# Pairing a minibinder with the strands of a PEP-CTERM protein

An exposed β-strand offers backbone amides and carbonyls that water already satisfies. To displace that water, a binder must align its own hydrogen-bonding groups while fitting its side chains among the target's. This site, on a bacterial PEP-CTERM sorting domain-containing protein, posed that problem for a 64-residue minibinder.

Target sequence: MSGGGIQTLDAFNISTANISGGDVRSIFTWDHATTNLYDGGSVFSLGAGVSGTINMMGGNTEYLRAGDFSIVNLFGGTVNIYLNAWDSAKVNIYGYGFDYDPSAGNWNGGQLTGLWLDDTPFIIDLAGSGTYSNINLVPEPISLILFTCGALLLRSS

Starting binder: PLNTSIRVDGPKVSYFDKDGKPAVLSKVIEETSEKDGLTTVTYTLYDKDNNPFKFKVTYPSKKQ

A model of the two together, with the target as the first chain:
């Protein structure tokens, strides 16, 4: 089944594209479009600009890039080479056990490790010294920790 | 492998070959559904070797 490949998928306007299989070299998400990546999808370069949104629930990408006012929500999957974010882009990473080592990795942005909410470990290298400042680490979205931590600092922003 | 590029612009989905010209695909299947003011189209594209690539596009259903 997985023999075919798509060179580029560009999503515009208010479209939502759902990718759950196959190989796509480049995916770009523009305007107010959304791209959802699930287990089975394989991408080389996954990116968002303008006000595009990427939701990554699984699958894999080599590169993940976010600029302008885009939003990236990471719930699972693998970023094999690096994550790069700039401008007013916001990358929300949903998991726990986070550890950021600014001296690790090969692309001058450090390395972020942790566990997805399903207990799967992840390692993400960051490109560029500014990328981590665009990342919001989200401890369990419930709930009690967020509500009781109005004054606590588990949210580093 | 498909050397196809896809442009998704709401209800408009266009396909291009490796040279940027309109692609000629052997088969494209479209399955449309609508719920809660949203239209979802499931696309299945087939290359020359009959390998499928499937994706879904959702956009607001047309209205005034």
């Amino acid at each position: 089944m997985s023999g075919g490949g798509i060179q580029t998928l560009d999503a515009f306007n208010i479209s939502t594209a759902n990718i759950s299989g196959g190989d796509v070299r480049s995916i770009f998400t523009w305007d107010h479009a959304t791209t959802n990546l699930y287990d089975g999808g394989s991408v080389f370069s996954l990116g968002a600009g303008v006000s595009g949104t990427i939701n990554m629930m699984g699958g894999n990408t080599e590169y993940l890039r976010a600029g302008d006012f885009s939003i990236v929500n990471l719930f699972g999957g693998t970023v094999n080479i690096y994550l790069n974010a700039w401008d007013s882009a916001k990358v929300n990473i949903y998991g726990y056990g986070f550890d950021y080592d600014p001296s690790a990795g090969n692309w001058n942005g450090g390395q972020l490790t942790g566990l997805w909410l399903d207990d799967t470990p992840f390692i993400i290298d960051l490109a560029g010294s500014g990328t981590y400042s665009n990342i919001n680490l989200v401890p369990e979205p419930i709930s009690l920790i967020l509500f009781t931590c109005g004054a606590l600092l588990l949210r580093s922003s | 492998p498909l050397n196809t590029s896809i442009r998704v612009d709401g209800p408009k989905v266009s396909y291009f070959d490796k040279d940027g010209k309109p692609a000629v695909l052997s088969k494209v299947i479209e399955e449309t559904s609508e719920k809660d003011g949203l239209t979802t189209v499931t696309y299945t594209l087939y290359d020359k070797d009959n390998n499928p690539f499937k994706f879904k596009v959702t956009y607001p259903s047309k209205k005034q």

In the starting model, the binder's first strand paired with the target between Gln7 and Phe12, and its fifth strand with target Thr16 and Asn18. All structures here were computed, so every effect on binding is a prediction rather than a measurement. Each design was compared with its parent, the best design up to that point.

## 1. Ser5Gly + Ile6Phe

Ser5Gly + Ile6Phe came out far behind in the prediction. In the parent, binder Ser5 rested against target Thr8, and binder Ile6 against target Ile6 and Leu9. The variant had no reliable binding pose. Glycine may have loosened the strand, or phenylalanine may have crowded it.

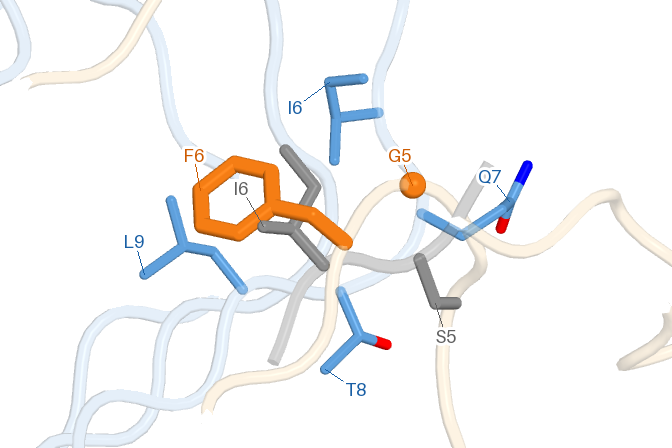
Ser5Gly + Ile6Phe laid onto the parent's pose, with old side chains gray, new ones orange, and target Ile6, Gln7, Thr8 and Leu9 blue. Here and below, any dashes link polar atoms that lie close in one sampled model; only those that persist from model to model count as bonds in the text.

## 2. Thr4Ser + Pro52Lys

Thr4Ser + Pro52Lys was expected to reduce affinity sharply. Binder Thr4 had made a backbone hydrogen bond with target Gln7, while binder Pro52 had no consistent contact. No dependable complex emerged. Serine's weaker preference for strands could have contributed, as could the new charge.

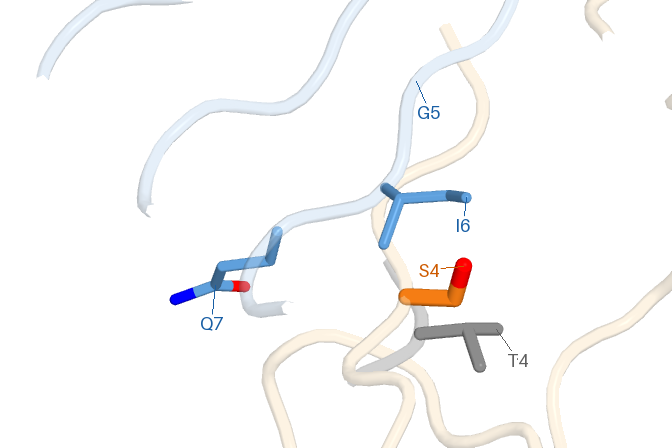
Thr4Ser beside target Gly5, Ile6 and Gln7.

## 3. Ser5Leu

Ser5Leu was predicted to be very harmful. The binder's small serine had sat against target Thr8, and with leucine the binder could not be placed with confidence. A bulky hydrocarbon may suit this polar neighborhood poorly.

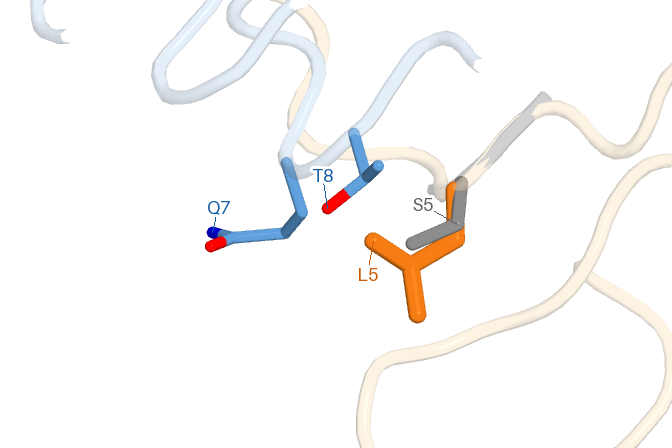
Ser5Leu laid onto the parent's pose, near target Gln7 and Thr8.

## 4. Val57Thr

With Val57Thr, the design fell far behind in the prediction. Binder Val57 had only grazed target Ser15 and Thr16, so its contacts did little to explain why the pose became uncertain. Trading a methyl for a hydroxyl may have disturbed the binder's own packing.

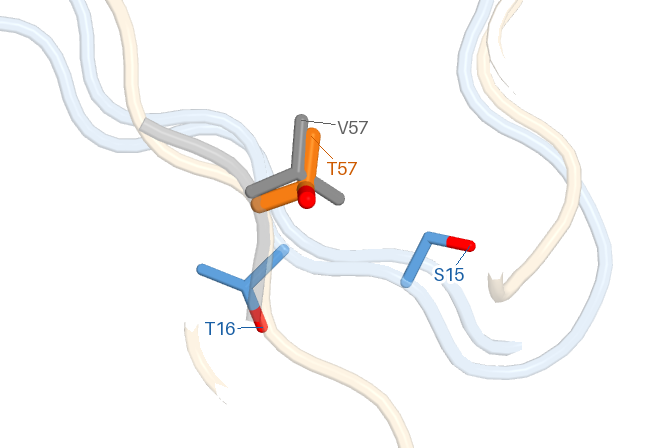
Val57Thr near target Ser15 and Thr16.

## 5. Pro1Met

Pro1Met was expected to enhance affinity, and this design became the parent. Binder Pro1 had brushed target Gly3 and Gly4, and methionine only brushed Gly4. However, binder Thr4 gained contact with target Ile6, suggesting that a more flexible terminus let the nearby strand settle closer.

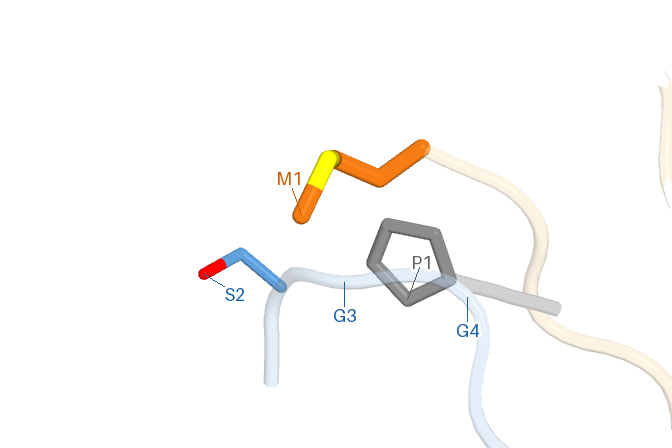
Pro1Met near target Ser2, Gly3 and Gly4, with the old binder laid onto the new pose.

## 6. Pro52Val

Pro52Val came out far ahead in the prediction and was carried forward with Met1. Neither residue touched the target consistently, so direct contacts did not explain the gain. Valine favors strands and restores the backbone NH that proline lacks, which may have steadied the fifth strand. Next door, binder Phe53 lay against target Ile6, Gly22 and Val24.

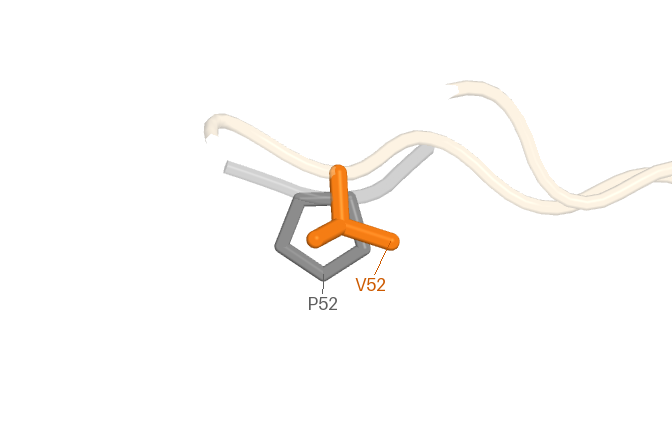
Pro52Val, with no target residue close enough to draw.

## 7. Arg7Glu + Gly10Tyr

Together, Arg7Glu + Gly10Tyr were predicted to be very harmful. Binder Arg7 had leaned on target Phe12, and the backbone of binder Gly10 had hydrogen-bonded to target Ser15. No convincing pose remained. Glutamate might have been repelled by target Asp10, or tyrosine might have strained the binder's loop.

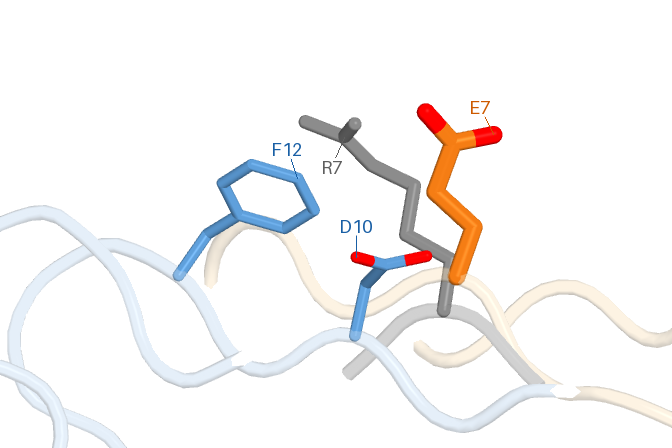
Arg7Glu laid onto the parent's pose, near target Asp10 and Phe12.

## 8. Leu2Met + Tyr59Gln

The prediction put Leu2Met + Tyr59Gln far behind the parent. Binder Leu2 had skimmed target Gly4 and Gly5, and binder Tyr59 had just reached target Ile14. Such light contacts did not explain why the variant lacked a reliable pose.

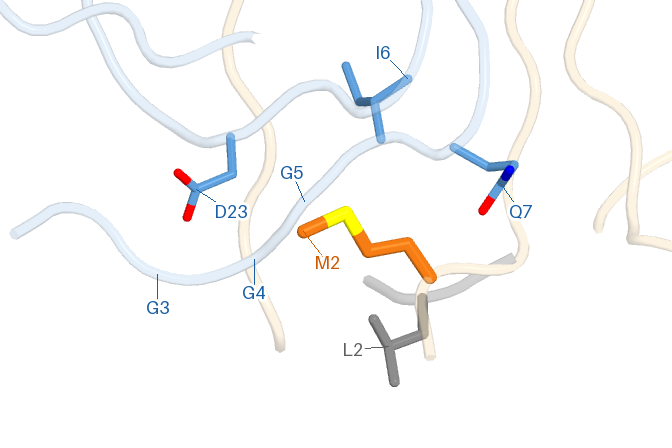
Leu2Met near target Gly3 through Gln7, and Asp23.

## 9. Ser5Lys

Ser5Lys was expected to reduce affinity. Lysine kept serine's contact with target Thr8 and also reached target Gln7. Restraining a long, charged side chain may have cost more than the added contact returned.

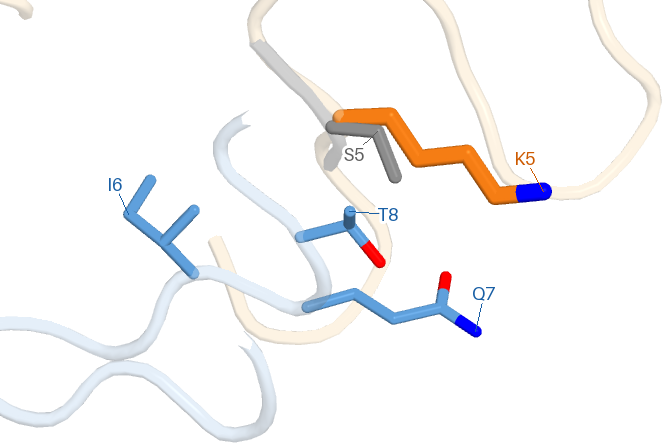
Ser5Lys beside target Ile6, Gln7 and Thr8.

## 10. Gly10Asn

Gly10Asn was predicted to be strongly harmful. The parent's glycine had hydrogen-bonded to target Ser15, but the variant found no dependable position. Asparagine can often replace glycine in turns, so this loop may have been unusually tight.

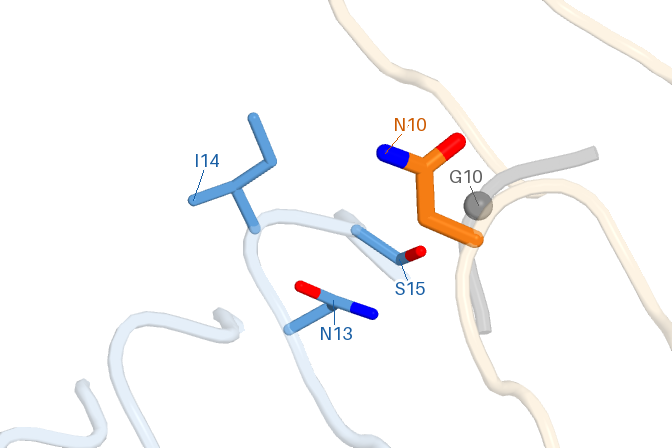
Gly10Asn near target Asn13, Ile14 and Ser15.

## 11. Gly10Leu

A large reduction in affinity was expected from Gly10Leu. The arrangement linking the binder's loop to target Ser15 again gave way to an uncertain pose. Polar and nonpolar replacements fared alike, pointing to a need for glycine's small size or backbone freedom.

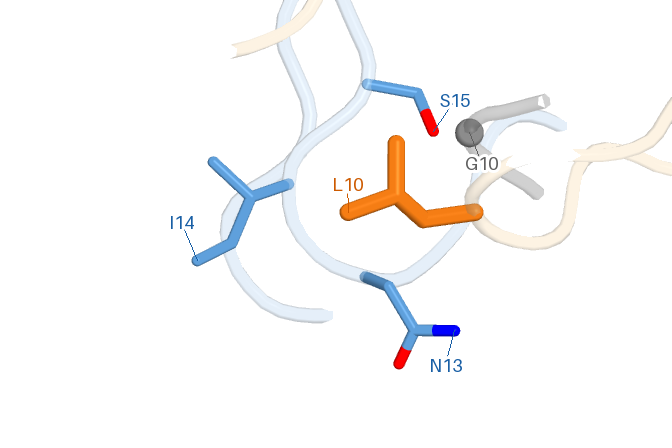
Gly10Leu laid onto the parent's pose, near target Asn13, Ile14 and Ser15.

## 12. Ile6Trp + Lys56Ser

Ile6Trp + Lys56Ser finished far behind in the prediction. Tryptophan kept isoleucine's contacts with target Ile6 and Leu9 and its backbone bonds to target Thr8 and Asp10. Serine kept lysine's backbone bond to target Asn18 and added a hydrogen bond to the same residue.

Despite some gains elsewhere, binder Met1 and Thr4 lost their hold on target Ile6, and binder Ser5 on target Thr8. The large indole may have displaced its neighbors.

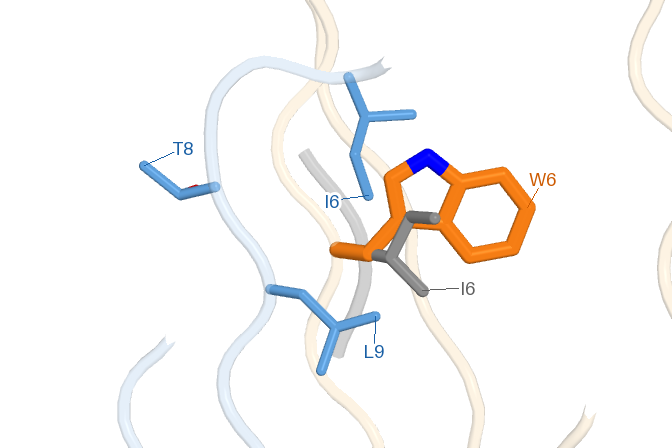
Ile6Trp beside target Ile6, Thr8 and Leu9.

## 13. Ile6Trp + Lys56Tyr

Ile6Trp + Lys56Tyr was expected to reduce affinity greatly. In the parent, these positions had paired with the backbone of target Thr8, Asp10 and Asn18, but the variant gave no trustworthy complex. Tryptophan was the suspect shared with design 12, though it was never tested alone.

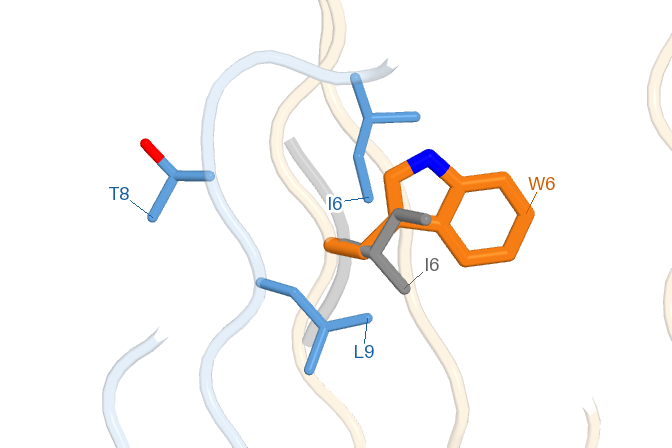
Ile6Trp with target Ile6, Thr8 and Leu9.

## 14. Thr4Ile

Thr4Ile was predicted to be harmful. Like threonine, isoleucine touched target Ile6 and made a backbone bond with target Gln7, but binder Met1 lost its contact with target Ile6. The larger side chain may have competed for the same patch.

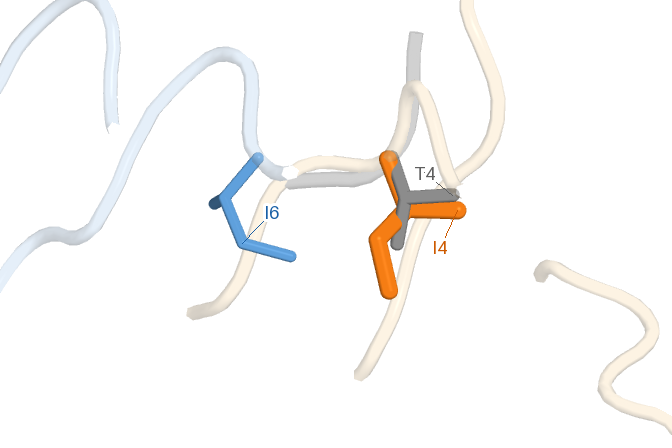
Thr4Ile beside target Ile6.

## 15. Leu2Tyr + Lys56Ser

Leu2Tyr + Lys56Ser came out ahead in the prediction, and both mutations joined the parent. Where leucine had skimmed target Gly4 and Gly5, binder Tyr2 lay against target Met1 and formed a backbone bond with target Gly5. Binder Ser56 kept the backbone pairing with target Asn18, and both it and binder Thr58 gained hydrogen bonds to that residue.

These additions apparently outweighed the lost contacts of binder Val8 with target Leu9 and binder Gly10 with target Ser15. A broad ring suits methionine and a hydroxyl suits an amide, but neither mutation could be credited alone.

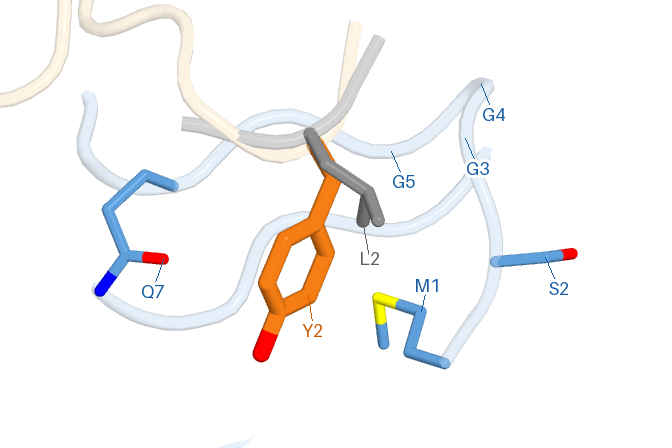
Leu2Tyr near target Met1 through Gly5, and Gln7.

## 16. Arg7Asn + Asn50Asp

Arg7Asn + Asn50Asp was predicted to be very harmful. Binder Arg7 had rested on target Phe12, whereas binder Asn50 had no lasting contact. The variant could not be placed reliably, perhaps because asparagine was too short to cover the ring, although the added negative charge could also have mattered.

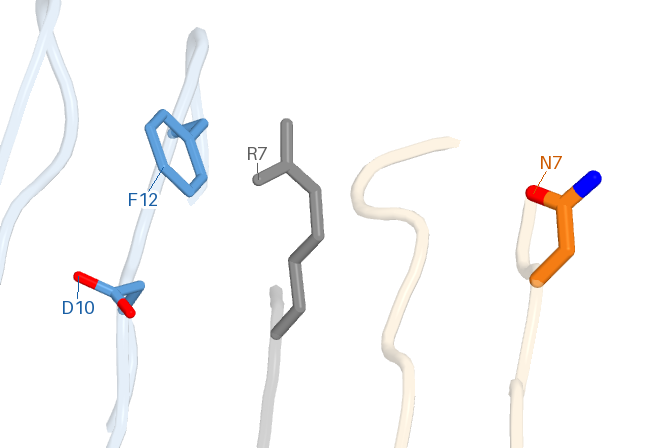
Arg7Asn laid onto the parent's pose, near target Asp10 and Phe12.

## 17. Val57His

Val57His came out behind in the prediction. Both side chains only grazed target Ser15, Thr16 and Asn18, and binder Asp9 gained contact with target Phe12, so the contacts did not explain the decline. As with threonine, a more polar residue may have suited the binder's fold less well.

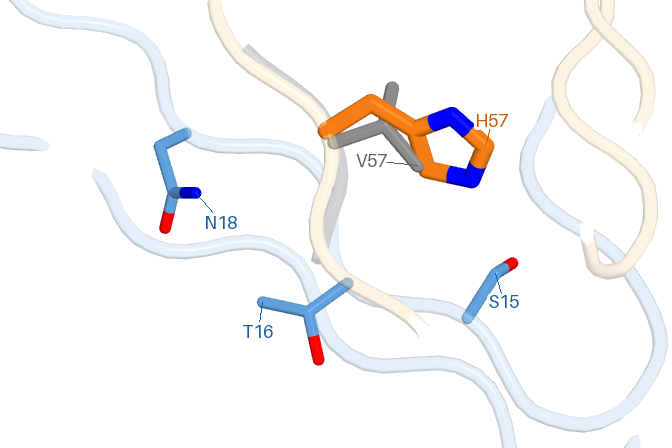
Val57His near target Ser15, Thr16 and Asn18.

## What this target wants from a binder

Design 15 was the best overall, far ahead of the start in the prediction. It carried Pro1Met + Leu2Tyr + Pro52Val + Lys56Ser.

Final binder: MYNTSIRVDGPKVSYFDKDGKPAVLSKVIEETSEKDGLTTVTYTLYDKDNNVFKFSVTYPSKKQ

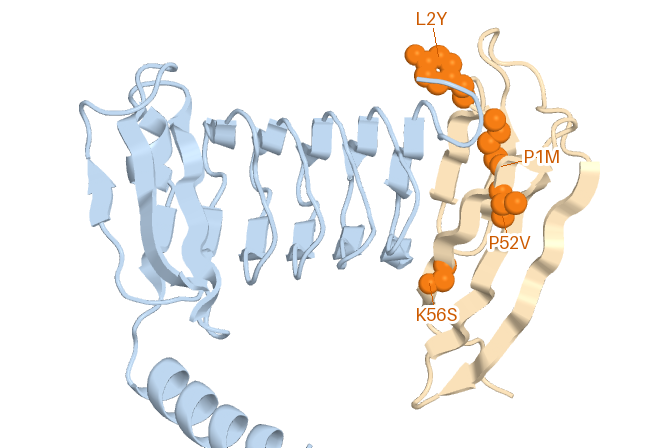
The final complex, with the target pale blue, the binder pale orange, and side chains that differ from the start as orange spheres.

The predictions favored backbone pairing along two binder strands. Binder Thr4, Ile6 and Val8 paired with the target between Gln7 and Phe12, while binder Ser56 and Thr58 paired with target Asn18 and Thr16. Binder Met1, Thr4, Ile6 and Phe53 gathered nonpolar surface around target Ile6, and the long side chain of binder Arg7 lay against target Phe12.

On the binder, the models preferred methionine at position 1 and strand-friendly valine at 52 over proline, along with threonine at 4, small serine at 5, glycine at 10 and nonpolar valine at 57. Aromatic Tyr2 and small, polar Ser56 were favored as a pair. The predictions argued against larger residues at 4, 5 and 10 and polar ones at 57. Aromatics at 6 and shorter side chains at 7 also looked best avoided, though that evidence came only from combined mutations.